Researcher: The target is an integration host factor-like helix-two turn-helix domain-containing protein from an Actinomycetota bacterium: MGAPPHLSLEERRAALAKAAHSRKLRAEFKAEVKAGKKHWLDAFSSETDAIRKMRVKELLQSLPGIGEVRAMSLLERAGISHSRRIQGVGKSQYESLLRILKEDA

The starting design, our first template, is a 64-residue minibinder: HSLPGETPEEKRKRLEKEISDPEDYYDAIYQMLMENPGLSDQSKKWKKLALAWIKRQIRKLQAQ

Here is the predicted structure of the unmutated complex.
């Protein structure tokens, strides 16, 4: 059983600002992957909380030619749930993703 | 701006609907609660209940 937290207006504003900052950090990382400045695998070694909490499905969609349908297919083939966050993916799992992506290229 | 007759809770829900990713909002609240440790047993109990409630909200959003 749970109960909603009682947040002040200042705490709510802080939470909204923190959410916006997390979205900005993720967008910047994804842009760097798309531009070839970072490898998508770099997400799995990131110490940035916003990146570690990103969905693997979202990360894959930053790759060229990969929309939601293809991202879900890749995750299914790798045995990774479509809701999995980057922080919950082990080395063998992201190596499987890499192998599968190479096979599709 | 509040709408006429709108309670603070109703305003909060309206603004949350306008957020493009409400899951990030709830994750932010979760993180803020984790970073603000309780100083008493009552604070730890309330923190645990709030964290459970937030996880439930996130799960509801994921099911949509």
């Amino acid at each position: 059983m749970g109960a909603p937290p009682h947040l002040s207006l200042e705490e709510r504003r802080a939470a909204l600002a923190k959410a916006a900052h997390s979205r900005k950090l993720r967008a910047e990382f994804k842009a760097e992957v798309k531009a070839g400045k970072k490898h998508w695998l770099d997400a799995f070694s990131s110490e940035t909380d916003a990146i570690r909490k990103m969905r693997v499905k979202e990360l894959l969609q930053s790759l060229p030619g990969i929309g939601e349908v293809r991202a879900m297919s890749l995750l299914e083939r790798a045995g990774i749930s479509h809701s999995r966050r980057i922080q919950g993916v082990g080395k063998s799992q992201y190596e499987s993703l890499l192998r599968i992506l190479k096979e599709d290229a | 701006h509040s709408l006429p007759g709108e309670t603070p809770e109703e305003k909060r829900k309206r603004l949350e609907k306008e957020i493009s990713d409400p899951e990030d909002y709830y994750d932010a609240i979760y993180q803020m609660l984790m970073e603000n440790p309780g100083l008493s047993d009552q604070s730890k109990k309330w923190k645990k209940l709030a964290l459970a409630w937030i996880k439930r909200q996130i799960r509801k959003l994921q099911a949509q």

Where do they meet?

Modeller: Binder helix 1 lies along the target helix carrying A15, L16, K18 and A19, and its acidic residues pair with target R26, R55 and R85. Binder helix 2 meets the target's N-terminal loop, from G2 to P5. All structures and binding outcomes here come from computation, not measurement.

Researcher: How does Y26→H change affinity for the target?

Modeller: It is predicted to lower it. Binder Y26, in helix 1, has no lasting target contact, yet the histidine design has no reliable bound pose. The contacts don't explain this.

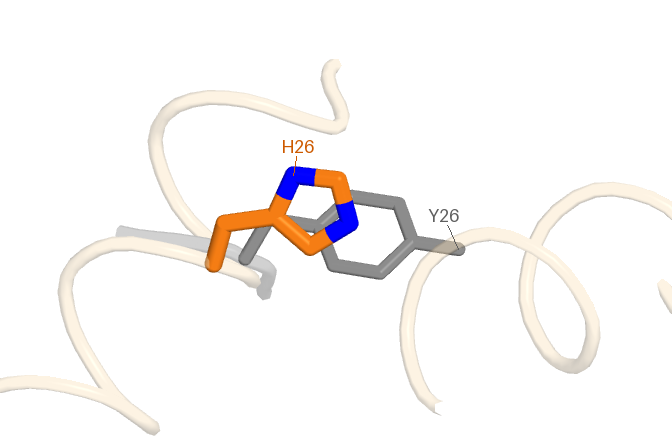
Y26→H, with the old side chain gray and the new one orange; target residues, blue in other close-ups, are too distant to appear. Each close-up shows one of several predicted models, with close polar atoms joined by dashes; the text goes by what most predictions agree on, which may be fewer bonds.

Researcher: Evaluate W53→Y: better binder, worse binder, or equivalent?

Modeller: A worse binder, by prediction. This helix 2 tryptophan lies across target G2, A3, P4 and P5, and with tyrosine the complex becomes uncertain. Tyrosine's polar hydroxyl may suit that loop poorly.

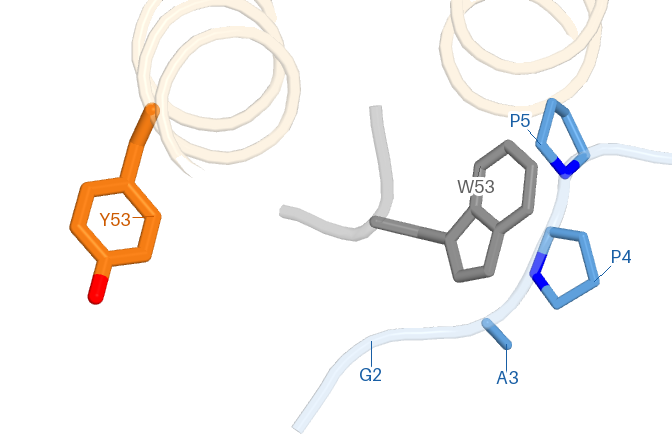
W53→Y, laid onto the template's pose, with target G2, A3, P4 and P5.

Researcher: Is binding lost with D24→Y?

Modeller: Yes, predicted binding declines. The helix 1 aspartate touches target A19 and forms a salt bridge with target R26. The tyrosine design cannot be placed reliably, plausibly because it lacks that charge pairing.

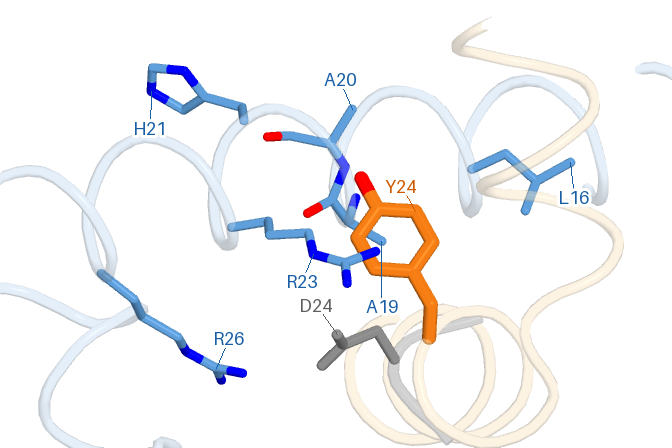
D24→Y near target A19, R23 and R26.

Researcher: Is Q31→Y predicted to be the better binder here?

Modeller: No, predicted worse. The helix 1 glutamine rests against target K18 and hydrogen-bonds to it. Tyrosine yields no dependable pose; a rigid ring may be unable to mimic the flexible amide.

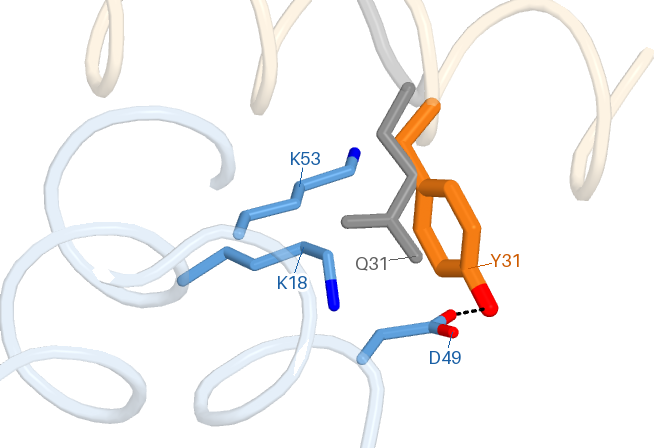
Q31→Y with target K18, D49 and K53.

Researcher: Good or bad for binding: M32→E?

Modeller: Neither, as modelled, so the template stays. The helix 1 methionine covers target E11, A14 and A15, whereas glutamate finds no stable partner. The binder shifts: its P22, Y25 and K47 reach target M1, P4 and E11, while its I19, E23 and A50 leave target L16, R85 and P5. These changes may cancel out.

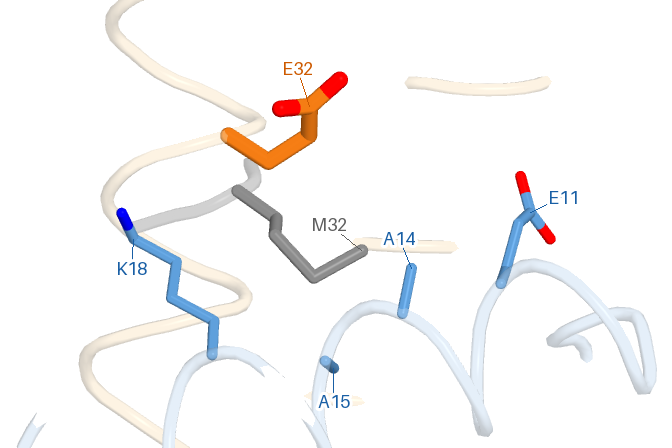
M32→E with target E11, A14, A15 and K18.

Researcher: What does I19→L do to affinity?

Modeller: It is expected to lower it. The helix 1 isoleucine leans on target L16, and the leucine design has no clear placement. Both are hydrophobic and equal in size, so branching may matter.

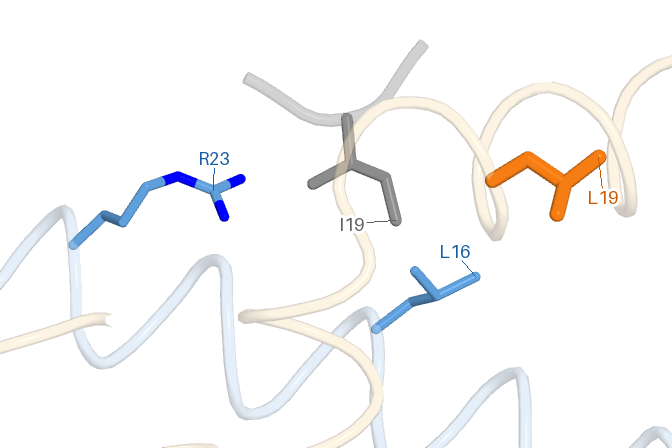
I19→L, laid onto the template's pose, with target L16 and R23.

Researcher: Is M32→L better, worse or equivalent?

Modeller: Predicted worse. Methionine's packing on target E11, A14 and A15 gives way to an uncertain complex. Since glutamate is tolerated here, hydrophobicity alone can't explain it; leucine's branched shape may fit badly.

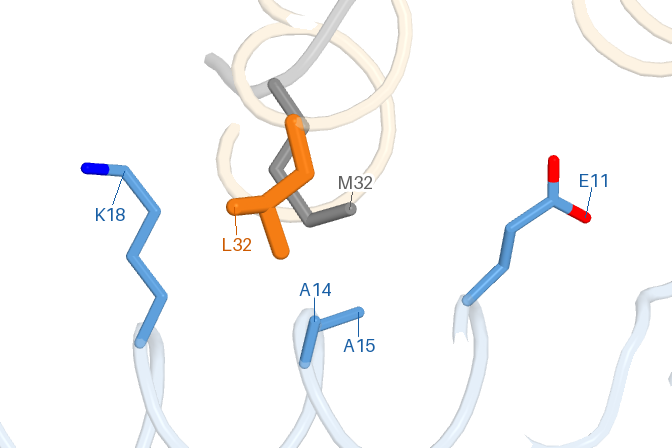
M32→L with target E11, A14, A15 and K18.

Researcher: Is binding lost with K47→Y?

Modeller: No, there is a large predicted gain, and this becomes the template. The helix 2 lysine has no consistent partner, while tyrosine sits against target L7 and E11 and hydrogen-bonds to the latter. Its ring and hydroxyl seem to suit this partly nonpolar, partly charged patch.

The pose also moves. Binder R12 forms a salt bridge with target E68, although binder E16 brings a like charge nearby. Binder I19, E23 and A50 part from target L16, R85 and P5.

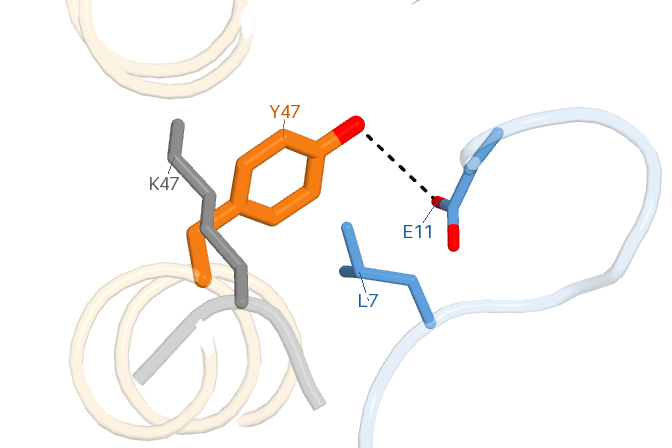
K47→Y, with the old binder laid onto the new pose, beside target L7 and E11.

Researcher: Is D24→H predicted to be the better binder?

Modeller: No, predicted far worse. In this template the aspartate touches target A19 and pairs with both R23 and R26. The histidine design has no trustworthy pose. As with tyrosine, removing a negative charge beside arginine is the likely cost.

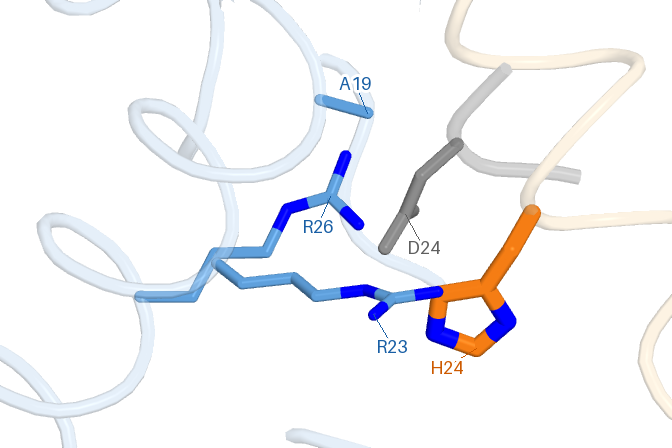
D24→H with target A19, R23 and R26.

Researcher: Good or bad for binding: W46→N?

Modeller: Good, by prediction, and it is carried forward. Both side chains touch target H6 from helix 2. Binder M32 loses its contact with target E11, and binder Y47 its hydrogen bond to that residue, so the contacts don't account for the gain.

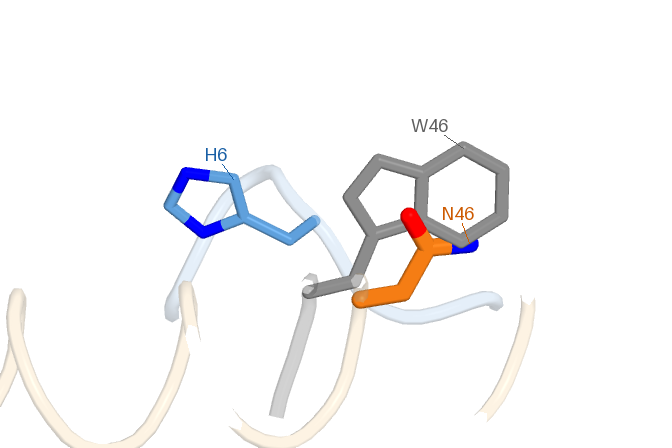
W46→N beside target H6.

Researcher: How does P22→L change affinity?

Modeller: It is predicted to raise it, and the edit joins the template. Either residue meets target M1 from helix 1, while binder W53 and Q57 now release that methionine. Leucine may offer it a better hydrophobic surface than proline does.

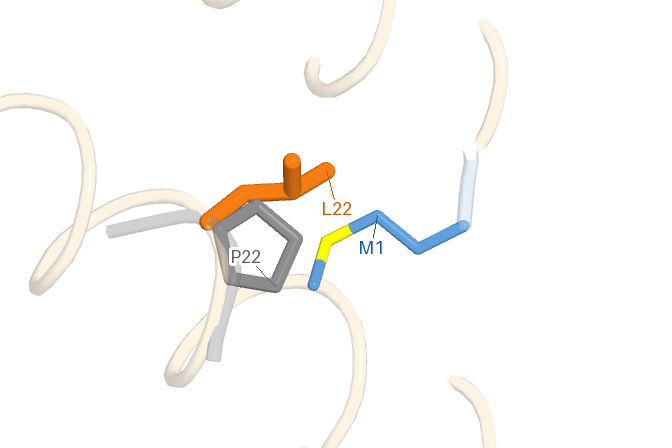
P22→L beside target M1.

Researcher: Evaluate A28→I: better, worse or equivalent?

Modeller: Far worse, as computed. Like alanine, isoleucine faces target A15, K18 and A19 from helix 1. But binder R12 and D24 lose salt bridges to target E68 and R23, binder I29 leaves target A15, and binder E35 nears the like-charged target D49. Although binder I54 gains target P4, the extra bulk probably disturbs how the helices sit together.

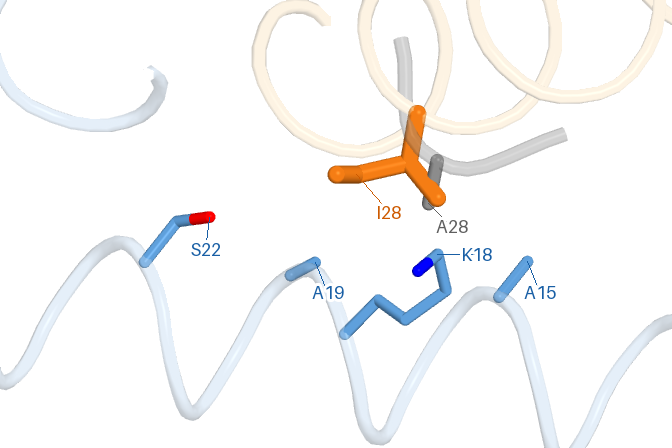
A28→I with target A15, K18, A19 and S22.

Researcher: Is binding lost with Y25→M?

Modeller: No, predicted binding is preserved, and the template keeps tyrosine. Methionine retains this helix 1 position's contacts with target A15 and L16 but drops P4. Nonpolar cover of the target helix may be enough.

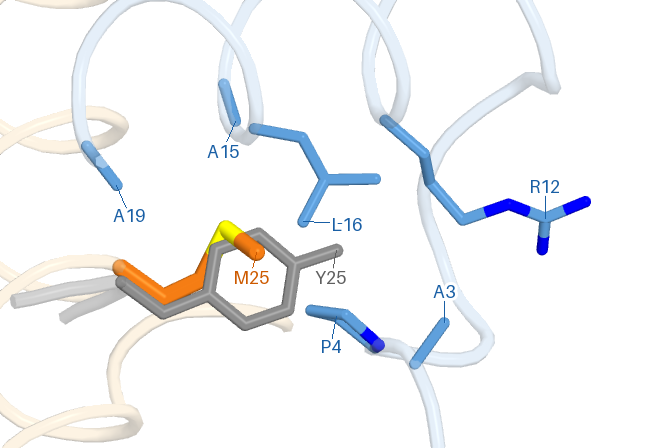
Y25→M near target P4, A15 and L16.

Researcher: Is R12→H predicted to be the better binder?

Modeller: No, predicted comparable, so arginine stays. Its salt bridge from helix 1 to target E68 becomes a hydrogen bond, and binder D24 picks up target A19. A polar contact seems sufficient here.

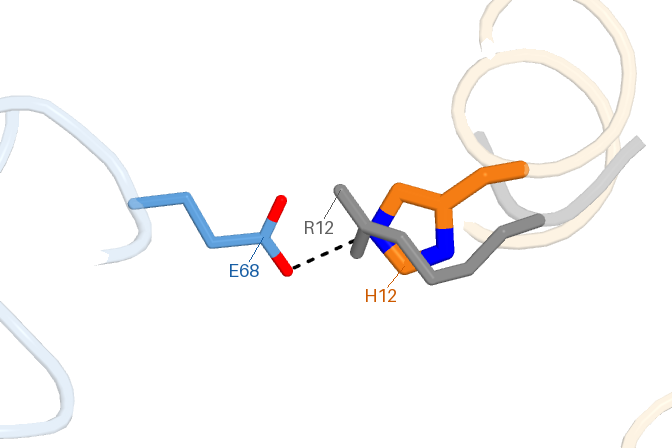
R12→H beside target E68.

Researcher: Good or bad for binding: L49→E?

Modeller: Neither, by prediction, and it isn't kept. Both residues rest on target H6 from helix 2, suggesting that this contact needs no strongly hydrophobic partner. Binder D24 gains target A19, while binder Q31 stops packing against target K18.

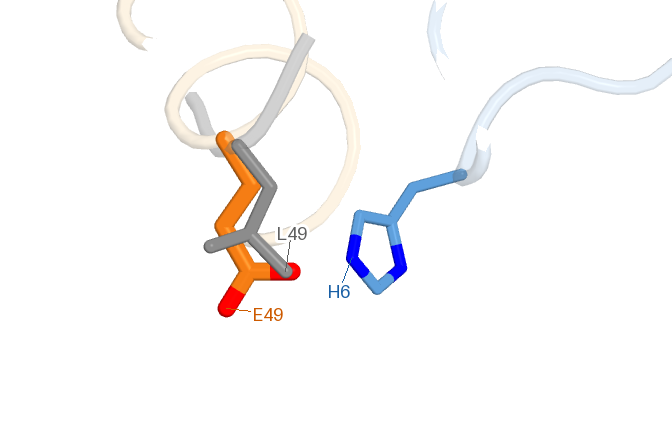
L49→E beside target H6.

Researcher: How does A28→W change affinity?

Modeller: It is predicted to lower it sharply. Alanine tucks against target A15, K18 and A19, whereas tryptophan leaves no credible pose. Together with isoleucine, this suggests there is room only for a small side chain.

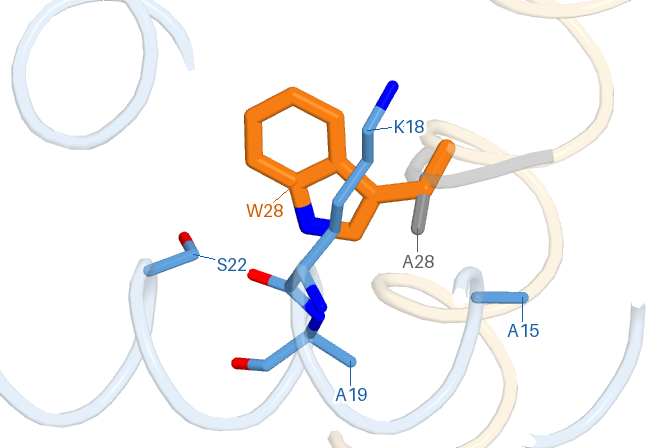
A28→W with target A15, K18, A19 and S22.

Researcher: Is W53→F better, worse or equivalent?

Modeller: Equivalent, as modelled, so tryptophan stays. Phenylalanine still spans target G2 to P5, losing H6, and binder D24 gains target A19. A smaller ring can therefore serve. Tyrosine's problem may be its hydroxyl, though that edit sits on a different template.

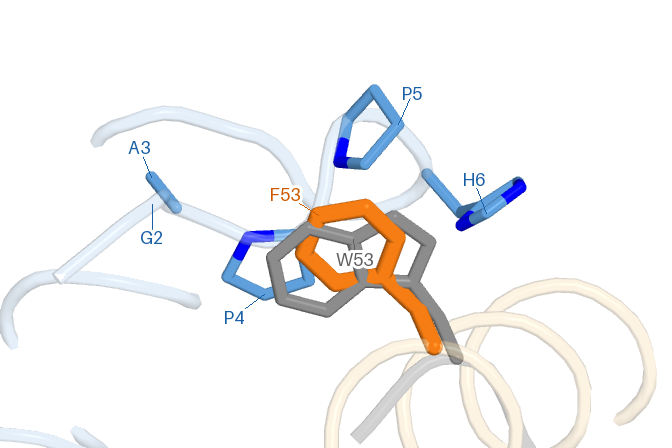
W53→F with target G2, A3, P4, P5 and H6.

Researcher: Which design ranks highest overall?

Modeller: P22→L/W46→N/K47→Y, which has a confidently modelled interface and is predicted to bind far better than the start: HSLPGETPEEKRKRLEKEISDLEDYYDAIYQMLMENPGLSDQSKKNYKLALAWIKRQIRKLQAQ

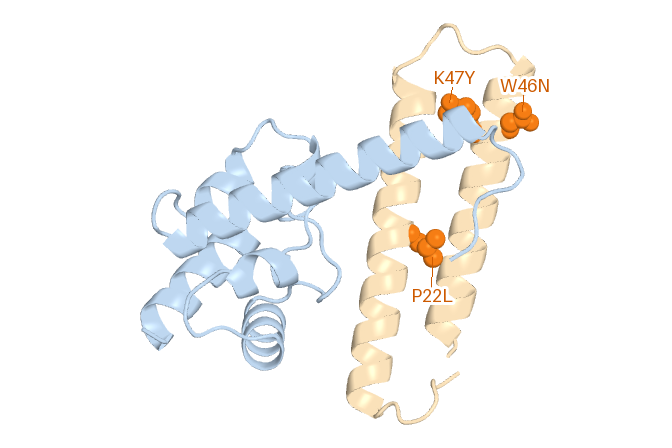
The whole final complex, with the target pale blue, the binder pale orange and P22→L/W46→N/K47→Y as orange spheres.

Researcher: What does this target want from a binder?

Modeller: On binder helix 1, the predictions favor a small alanine at 28 against the target helix, a negative charge at 24 for target R23 and R26, and leucine at 22 for target M1. On helix 2, they favor tyrosine at 47 against target L7 and E11, asparagine over tryptophan at 46, and tryptophan or phenylalanine at 53 along the target's N-terminal loop.

Binder positions 12, 25 and 49 look more forgiving, accepting histidine, methionine and glutamate respectively. On the starting template, the predictions disfavor leucine at 19 or 32, histidine at 26, and tyrosine at 31 or 53. Above all, they argue against adding bulk at 28 or removing the charge at 24.